# Designing an antibody Fv against a REP-associated tyrosine transposase

The binder covered a patch of helix and strand on a REP-associated tyrosine transposase from Methylococcaceae. The helical side mixed hydrophobic and charged side chains, while the strand beside it was largely nonpolar.

Target sequence: MTEYRQFYLPKAMWFFTVNLADRKNNHLLIDKIDVLRDAFRYVKQRKPFHIDAIVIMPDHLHAIWTLPSDDGDYSVRWNMLKGRFSRAI

Starting Fv: VH: EVQLLESGGGLVQPGGSLRLSCAASGFTLDEYGMAWVRQAPGKGLEWVSLLLEDSDRAYYADSVKGRFTISRDNSKNTLFLQMNRLRVEDTAVYFCVRDDIFLGHAFDLWGRGTLVTVSS VL: DIQMTQSPSTLSASVGDRVTMTCRASQTVYAFLAWYQQKPGKAPKLLIYQAYILQSGIPSRFSGSGSGTEFTLTISSLQPDDVATYYCQQNYSEYTFGLGTKVEIK

This is the structural model for those sequences.
Amino acid sequence: MTEYRQFYLPKAMWFFTVNLADRKNNHLLIDKIDVLRDAFRYVKQRKPFHIDAIVIMPDHLHAIWTLPSDDGDYSVRWNMLKGRFSRAI
Amino acid sequence: EVQLLESGGGLVQPGGSLRLSCAASGFTLDEYGMAWVRQAPGKGLEWVSLLLEDSDRAYYADSVKGRFTISRDNSKNTLFLQMNRLRVEDTAVYFCVRDDIFLGHAFDLWGRGTLVTVSS
Amino acid sequence: DIQMTQSPSTLSASVGDRVTMTCRASQTVYAFLAWYQQKPGKAPKLLIYQAYILQSGIPSRFSGSGSGTEFTLTISSLQPDDVATYYCQQNYSEYTFGLGTKVEIK
């Protein structure tokens, strides 16, 4: 996994930088990392995707996803994830 | 309760085979990378193998490549390490570990370990 | 293959002392570095991940710093419960552990 992330970037891969904090809590993602993990699980079960890489910073994250060729809607996935996360915190 | 429980260690002769099992409870095993780490008596830690979440992609340390096979059975939430052509230098406590991608691939959950002794 | 060099191999200090140990990588691992504590007969326990982020449930006297090739674990006030061997681990390219720093109370 780690080695292949550095040398291979398939064409179906998408890079994201996402700010999930909308308050002045600059450690939200670390403090609520279990809620974040649950939100990812929730979305993956309903609209599958693969997380090739992810880095969780205190107030934002970076991610690389591989989406299915027949369902590449990353916007719906992020909306579902943000909604699940916001509602649970 | 979140736990990893290894079993299957024991005494085996050089050239023999052994299969380690690791039962996961409290979480779904295919949501995480899973790995084996070993520690020879009085020595440091050595990564042995990794199985990626949600896939059959497996990686191995050079010292075990071609001899060991990591696998899982998702219906039983169990990880395995098949060890063939064992050598005296494979003698170690073998830990089952969880690789958490949300924690930068840190090993956030460790089993208690199972001892493998390879001796004539 | 990325080599991890830990120093010192043994560190002896008094209760209440600030102790610092280092970990050096043979090439950049960016911030993909973790620190573990291991007591005799026990499995290792994650202390720090991503170089500086404290794992849940770990006392705040532990802290990590560094990036690239040079990393430091600091215990701000050494306690008797901190007697253990500490391992760094890069997880940028495969996984490589340092040989450990054994911390003792003098």
């Amino acid at each position: 996994m780690t080695e292949y992330r550095q040398f291979y970037l398939p064409k179906a891969m998408w890079f994201f930088t996402v700010n999930l904090a909308d308050r002045k809590n600059n450690h939200l993602l670390i403090d609520k990392i279990d809620v974040l993990r649950d939100a990812f699980r929730y979305v993956k079960q309903r609209k599958p995707f693969h997380i090739d890489a992810i880095v969780i910073m205190p107030d934002h994250l970076h991610a690389i996803w591989t989406l299915p060729s027949d369902d590449g809607d990353y916007s719906v996935r992020w909306n579902m994830l943000k909604g699940r996360f916001s509602r649970a915190i | 309760e979140v736990q990893l429980l290894e079993s299957g260690g024991g005494l085996v002769q050089p050239g023999g085979s052994l299969r380690l099992s690791c039962a996961a409870s409290g979480f779904t095993l295919d949501e995480y990378g899973m790995a084996w780490v070993r520690q020879a008596p009085g020595k440091g830690l050595e990564w042995v193998s990794l199985l990626l979440e949600d896939s059959d992609r497996a990686y191995y340390a050079d010292s075990v490549k071609g001899r060991f096979t990591i696998s899982r059975d998702n219906s039983k939430n169990t990880l395995f390490l098949q060890m063939n052509r064992l050598r005296v230098e494979d003698t170690a406590v073998y830990f089952c570990v969880r690789d958490d991608i949300f924690l930068g691939h840190a090993f956030d959950l460790w089993g208690r370990g199972t001892l493998v002794t390879v001796s004539s | 293959d990325i080599q991890m060099t830990q120093s010192p191999s043994t560190l002896s200090a008094s209760v209440g002392d600030r102790v610092t140990m280092t970990c050096r990588a043979s090439q950049t691992v960016y911030a993909f570095l973790a620190w573990y504590q291991q007591k005799p007969g026990k499995a290792p326990k994650l202390l720090i991940y991503q170089a500086y982020i404290l794992q849940s449930g770990i006392p705040s006297r532990f802290s990590g710093s560094g990036s690239g090739t040079e990393f430091t674990l600091t215990i701000s006030s050494l306690q008797p419960d901190d007697v253990a061997t500490y391992y760094c681990q890069q997880n940028y390219s495969e996984y490589t552990f340092g040989l450990g720093t054994k911390v003792e109370i003098k």

HC and LC mark the binder's heavy and light chains, and residues without either label belong to the target. Numbering runs sequentially along each chain. All structures and outcomes here came from computation, and no affinity was measured.

## The helix and its neighboring strand

The first design carried LC Tyr49Phe, at a framework position where the tyrosine only grazed Ile30 and Ile33. The mutation was predicted to be damaging. The phenylalanine did rest against Ile30, so the contacts did not explain the loss, though the missing hydroxyl may have mattered.

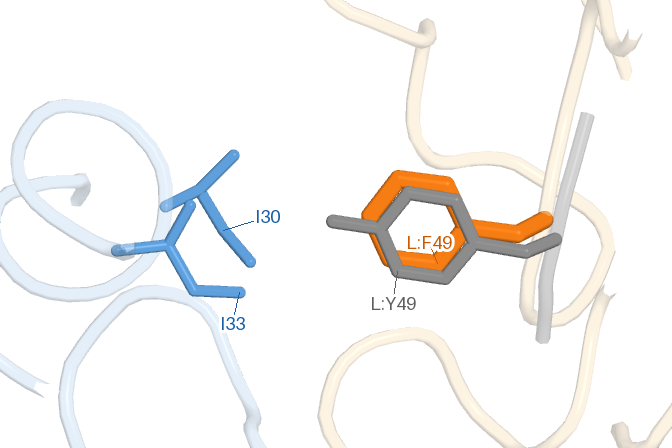
LC Tyr49Phe beside Ile30 and Ile33, with the old side chain in gray, the new one in orange and target residues in blue. Only one of the repeated predictions is pictured each time, with dashes for its possible hydrogen bonds; the text follows the consensus of the predictions, so the two can differ.

HC Phe102Val altered a CDR-H3 ring that lay against Leu36, Arg37 and Phe40 of the helix and Ile54 and Ile56 of the strand. The prediction was severely damaging, and no reliable binding arrangement emerged. Valine was probably too small to span the two surfaces.

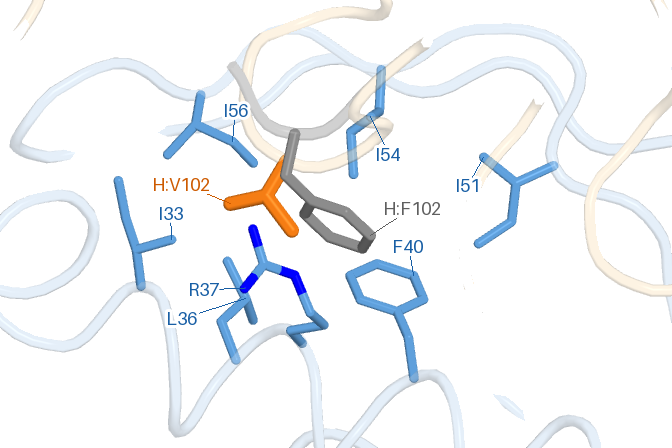
HC Phe102Val among Leu36, Arg37, Phe40, Ile54 and Ile56.

Next came HC Leu52Ile + HC Asp100His + LC Tyr52Phe. HC Leu52 had no consistent target contact, HC Asp100 formed a salt bridge with Arg37, and LC Tyr52 brushed Met57 and Pro58. Together the mutations were predicted to be highly damaging, leaving the Fv's placement uncertain. Removing the negative charge opposite Arg37 was a plausible cause, but this design could not separate the three changes.

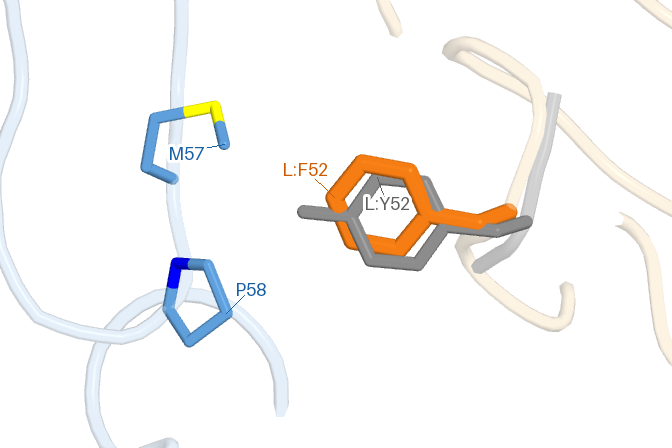
LC Tyr52Phe near Met57 and Pro58.

HC Asp54Arg reversed the charge of a CDR-H2 residue in faint contact with Lys44. This was predicted to be damaging. The complex could not be modelled with confidence, perhaps because arginine brought a positive charge toward the lysine.

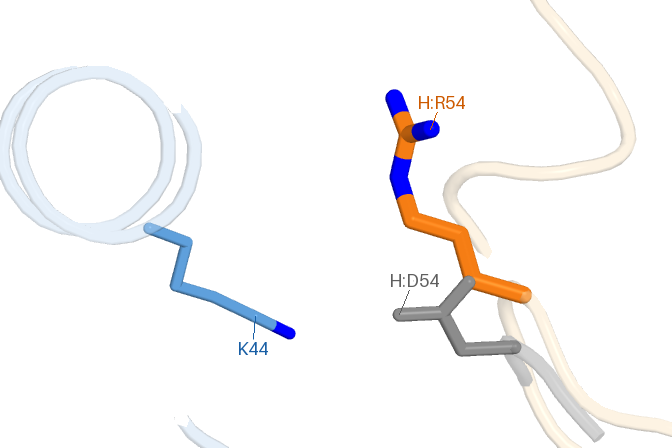
HC Asp54Arg near Lys44.

In HC Ile101Phe + HC Ala106Gly + LC Phe32Met, the original HC Ile101 leaned on Ile54 and LC Phe32 on Val55, while HC Ala106 had no lasting contact. The combination was predicted to be very damaging and gave no dependable structure of the complex. Reshaping both strand contacts could have spoiled the fit, or glycine could have loosened CDR-H3. The starting Fv remained the best design so far.

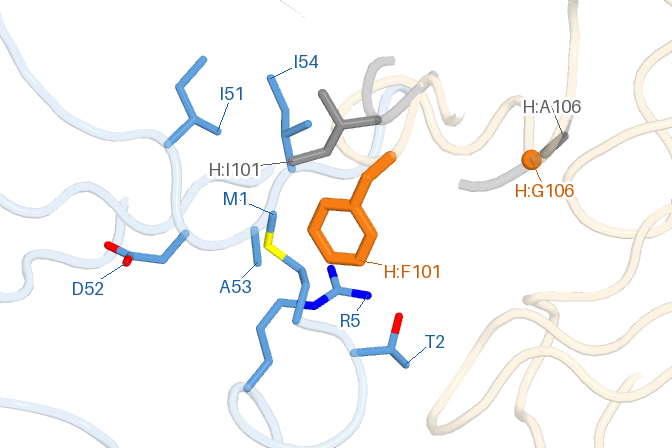
HC Ile101Phe + HC Ala106Gly, laid onto the earlier design's pose, near Ile51, Asp52, Ala53 and Ile54.

## Ile54 and the basic side chains

HC Ile101Leu exchanged the residue against Ile54 for its isomer. The mutation was predicted to be advantageous and became part of the best design so far. Leucine kept Ile54 and also reached Ile51. Its branch lies one carbon farther from the backbone, which probably suited this hydrophobic stretch better without adding bulk.

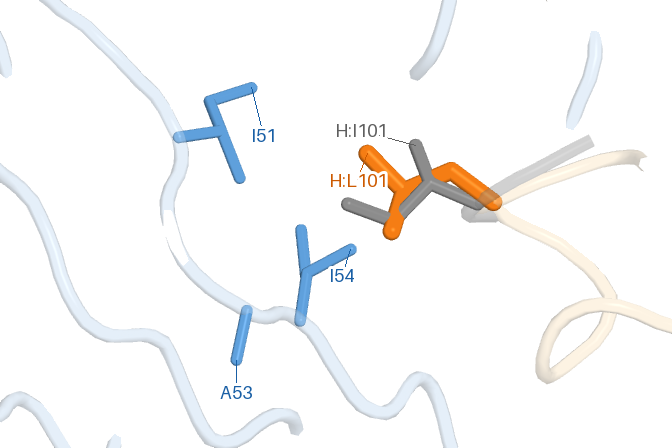
HC Ile101Leu beside Ile51, Ala53 and Ile54.

The following design combined HC Glu31Gln + HC Asp54Gln + LC Tyr49Val. In the best design so far, HC Glu31 formed a salt bridge with Arg41, HC Asp54 now formed one with Lys44, and LC Tyr49 skimmed Ile30 and Ile33. A strongly damaging effect was predicted, with no trustworthy placement of the Fv. The loss of charge pairing, the loss of the ring, or both could have been responsible.

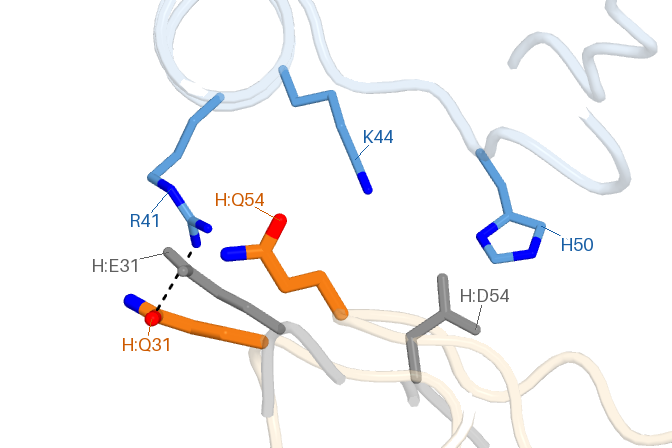
HC Glu31Gln + HC Asp54Gln near Arg41, Lys44 and His50.

HC Asp100Ala changed the salt-bridge partner of Arg37 on its own. It was predicted to be severely damaging, and the model settled on no clear complex. Alanine offers neither a charge nor a side-chain hydrogen bond, so the arginine presumably lost an important anchor.

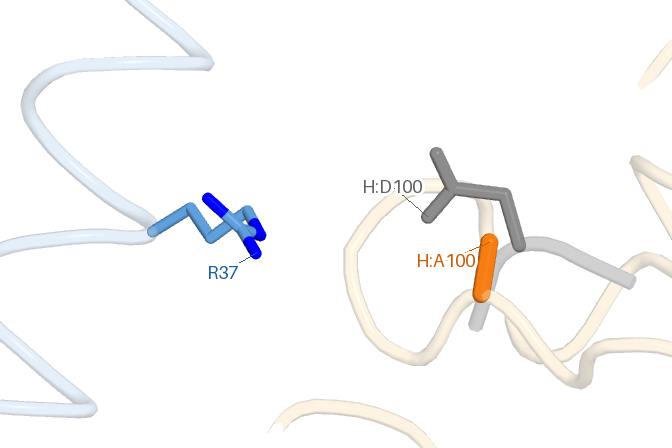
HC Asp100Ala opposite Arg37.

## CDR-H3 around Ile33, Asp34 and Arg37

HC Asp99Ser + HC Leu103Arg + LC Ala31Ile involved residues that did little at the interface: HC Leu103 lightly met Ile33, and the other two had no persistent contact. The set was predicted to be advantageous, and all three mutations were carried forward.

HC Arg103 lay along Ile33 and formed a salt bridge with Asp34, although it also approached the like-charged Arg37. LC Ile31 reached Met57, HC Tyr32 settled against Arg37, and HC Ser99 stayed without a regular partner. Arginine can cover a hydrophobic residue with its stem while pairing its tip with an acid, but this design could not assign the gain to any one mutation.

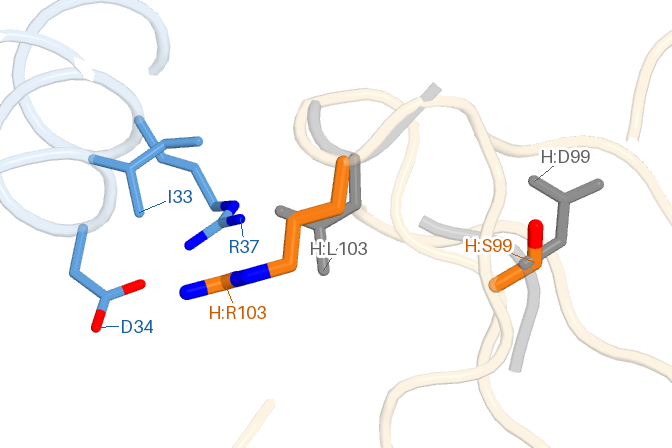
HC Leu103Arg + HC Asp99Ser near Ile33, Asp34 and Arg37.

HC Arg103Trp then put a large ring in place of the arginine that touched Ile33 and paired with Asp34. The predicted effect was highly damaging. Tryptophan contacted Ile33, Asp34 and Arg37. Elsewhere, the HC Glu31 backbone hydrogen-bonded to Arg37, HC Asp100 pressed against that same arginine, and HC Phe102 reached Ile51. The added contacts apparently could not make up for the lost charge pair.

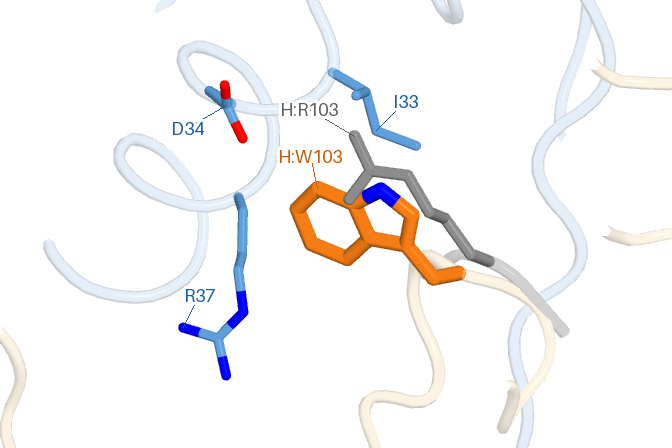
HC Arg103Trp beside Ile33, Asp34 and Arg37.

HC Asp100Asn replaced the acid paired with Arg37 by an amide of similar shape. This mutation was predicted to be damaging. Asparagine still hydrogen-bonded to Arg37, as did the HC Glu31 backbone, while HC Phe102 reached Ile51 and HC Arg103 no longer sat close to Arg37. A neutral hydrogen bond seemed to be only a partial substitute for the salt bridge.

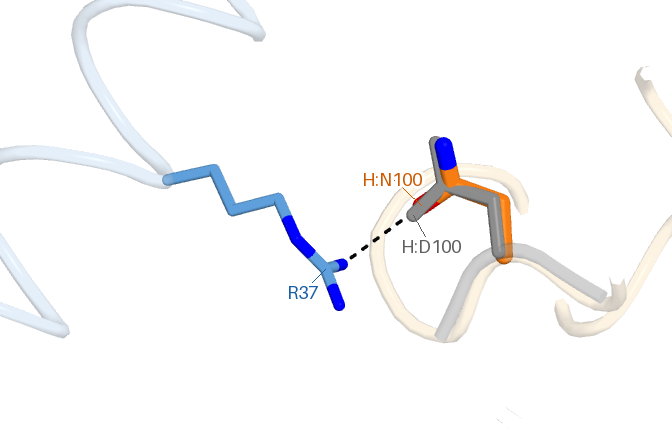
HC Asp100Asn opposite Arg37.

With HC Arg103Tyr, another aromatic residue took the position facing Ile33 and Asp34. It was predicted to be very damaging. Tyrosine kept only the Ile33 contact, and the Fv shifted: HC Tyr32 left Arg37, HC Leu50 and HC Leu52 met Tyr4, and HC Tyr59 met Glu3. As with tryptophan, the missing positive charge opposite Asp34 was a likely cause.

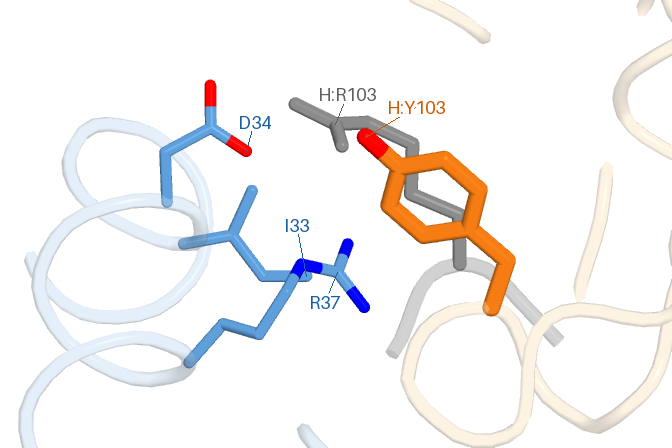
HC Arg103Tyr near Ile33, Asp34 and Arg37.

## The hydrophobic center and its rim

LC Ile53Val shortened a CDR-L2 side chain that rested on Ile30. The prediction for this design was damaging. Valine still touched Ile30, but with one carbon fewer it probably covered less of it.

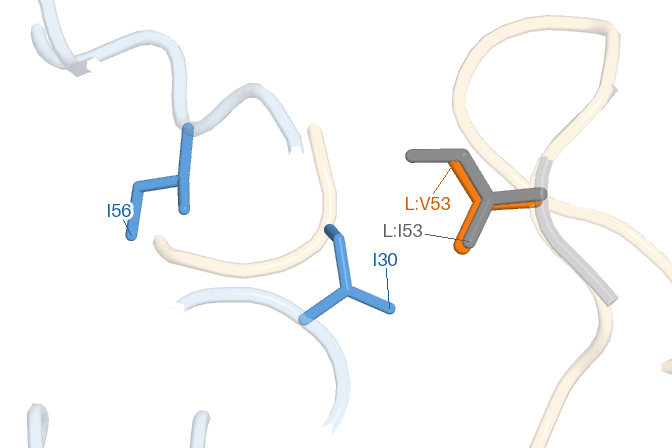
LC Ile53Val near Ile30 and Ile56.

HC Phe102Val was tried again, now in the best design so far, where the ring contacted Ile33 as well as Leu36, Arg37, Phe40, Ile54 and Ile56. Here too it was predicted to be severely damaging. This time the contacts could be read: valine retained Ile33, Arg37 and Ile56 but lost Leu36, Phe40 and Ile54. The HC Glu31 backbone gained a hydrogen bond to Arg37, and HC Arg103 was no longer near that residue. Neither change appeared to offset an underfilled hydrophobic center.

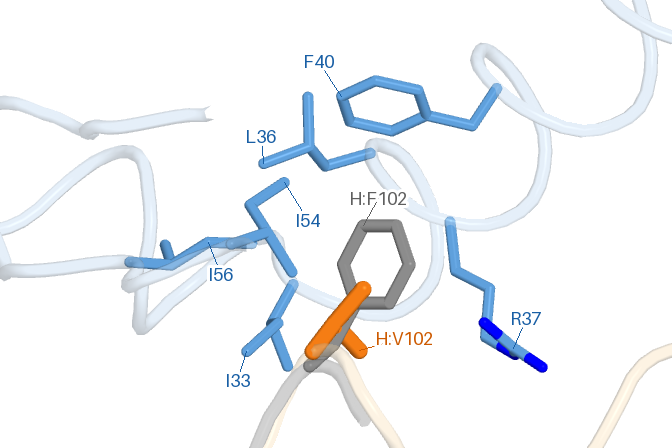
HC Phe102Val among Ile33, Leu36, Arg37, Phe40, Ile54 and Ile56.

HC Arg103Leu + LC Phe32His + LC Tyr49Phe changed the partner of Ile33 and Asp34, the ring on Val55, and the tyrosine at the fringe of Ile30 and Ile33. The three together were predicted to be highly damaging. HC Leu103 only grazed Ile33 and LC His32 lost steady contact with the target, although LC Phe49 lay against Ile30 and LC Ile53 gained Met57. Each mutation may have contributed, and LC Tyr49Phe had already been unfavorable alone.

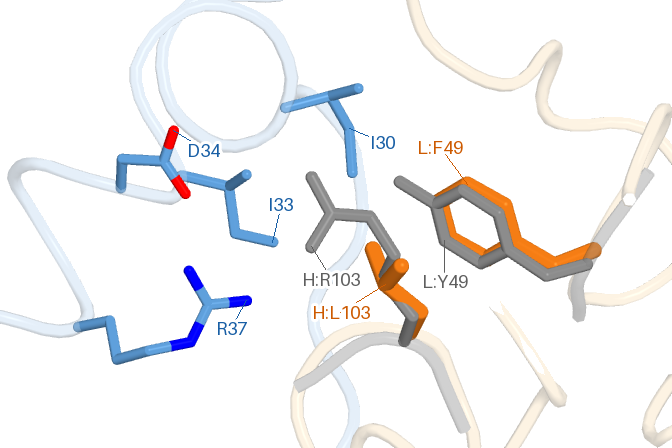
HC Arg103Leu + LC Tyr49Phe near Ile30, Ile33, Asp34 and Arg37.

LC Tyr49Ile placed a branched aliphatic residue where tyrosine lightly touched Ile30 and Ile33. A strongly damaging outcome was predicted. Isoleucine made no stable target contact. Since phenylalanine had also fallen short, the whole tyrosine seemed to matter more than its slight contacts suggested, possibly by supporting neighboring loops.

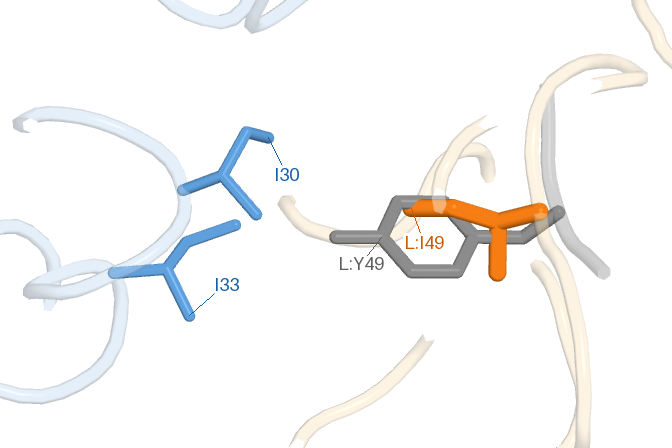
LC Tyr49Ile near Ile30 and Ile33.

LC Gln50Arg changed the CDR-L2 residue that hydrogen-bonded to the backbone of Ile56. It was predicted to be very damaging. Arginine also bonded to that backbone, but the Fv moved and HC Asp100 came close to the like-charged Asp34. The longer, charged side chain may have made the bond only by displacing the rest of the interface.

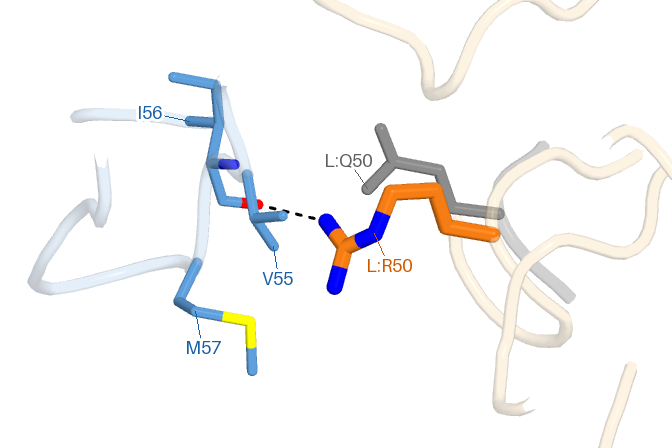
LC Gln50Arg beside Val55, Ile56 and Met57.

HC Glu31Met replaced a CDR-H1 acid that lay against Arg41 and formed a salt bridge with it. The mutation was predicted to be advantageous and was kept. Methionine contacted both Arg37 and Arg41, while the neighboring HC Asp30 took over the salt bridge with Arg41. The flexible nonpolar side chain probably covered the arginines' hydrocarbon stems while the charge pairing survived next door.

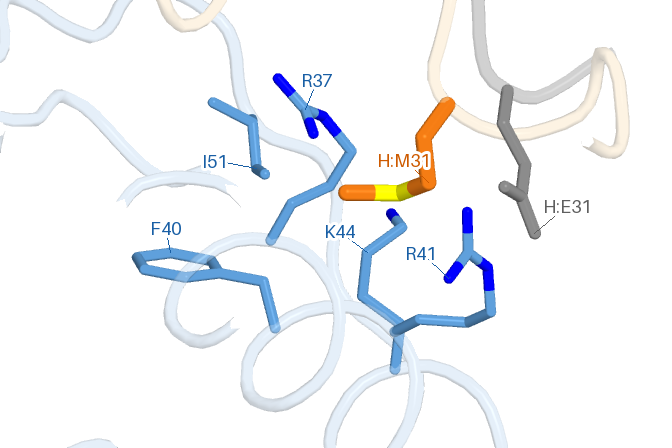
HC Glu31Met among Arg37, Phe40, Arg41, Lys44 and Ile51.

## What this target wants from a binder

The best design overall carried HC Glu31Met + HC Asp99Ser + HC Ile101Leu + HC Leu103Arg + LC Ala31Ile. Its interface was modelled with confidence, and it was predicted to be far better than the starting Fv.

Final Fv: VH: EVQLLESGGGLVQPGGSLRLSCAASGFTLDMYGMAWVRQAPGKGLEWVSLLLEDSDRAYYADSVKGRFTISRDNSKNTLFLQMNRLRVEDTAVYFCVRSDLFRGHAFDLWGRGTLVTVSS VL: DIQMTQSPSTLSASVGDRVTMTCRASQTVYIFLAWYQQKPGKAPKLLIYQAYILQSGIPSRFSGSGSGTEFTLTISSLQPDDVATYYCQQNYSEYTFGLGTKVEIK

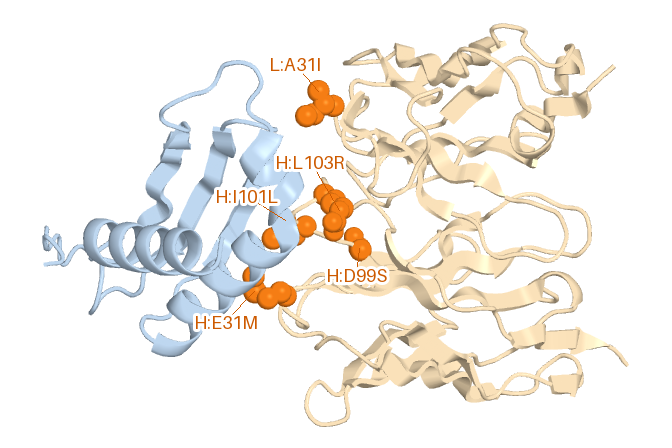
The whole final complex, with the target in pale blue, the binder in pale orange and the side chains that differ from the start as orange spheres.

At the center, the predictions favored a large hydrophobic ring, HC Phe102, between helix and strand, with HC Leu101 beside it on Ile51 and Ile54. Around the target's arginines they favored a true negative charge at HC Asp100 for Arg37, and nonpolar cover from HC Met31, with HC Asp30 pairing with Arg41. Near Lys44, HC Asp54 was preferred to arginine. At HC position 103, arginine was preferred to aromatic residues, probably because of Asp34, although that salt bridge was not evident in the final model.

On the light chain, the predictions favored keeping LC Tyr49, the full length of LC Ile53 against Ile30, and the neutral LC Gln50 at the Ile56 backbone. LC Phe32 on Val55, and LC Ile31 and LC Tyr52 on Met57, completed the strand contacts, though none was tested alone.

The changes to avoid, according to the predictions, were shrinking the central ring, neutralizing HC Asp100, trimming LC Tyr49 or LC Ile53, making HC position 103 aromatic, and placing arginine at HC position 54 or LC position 50.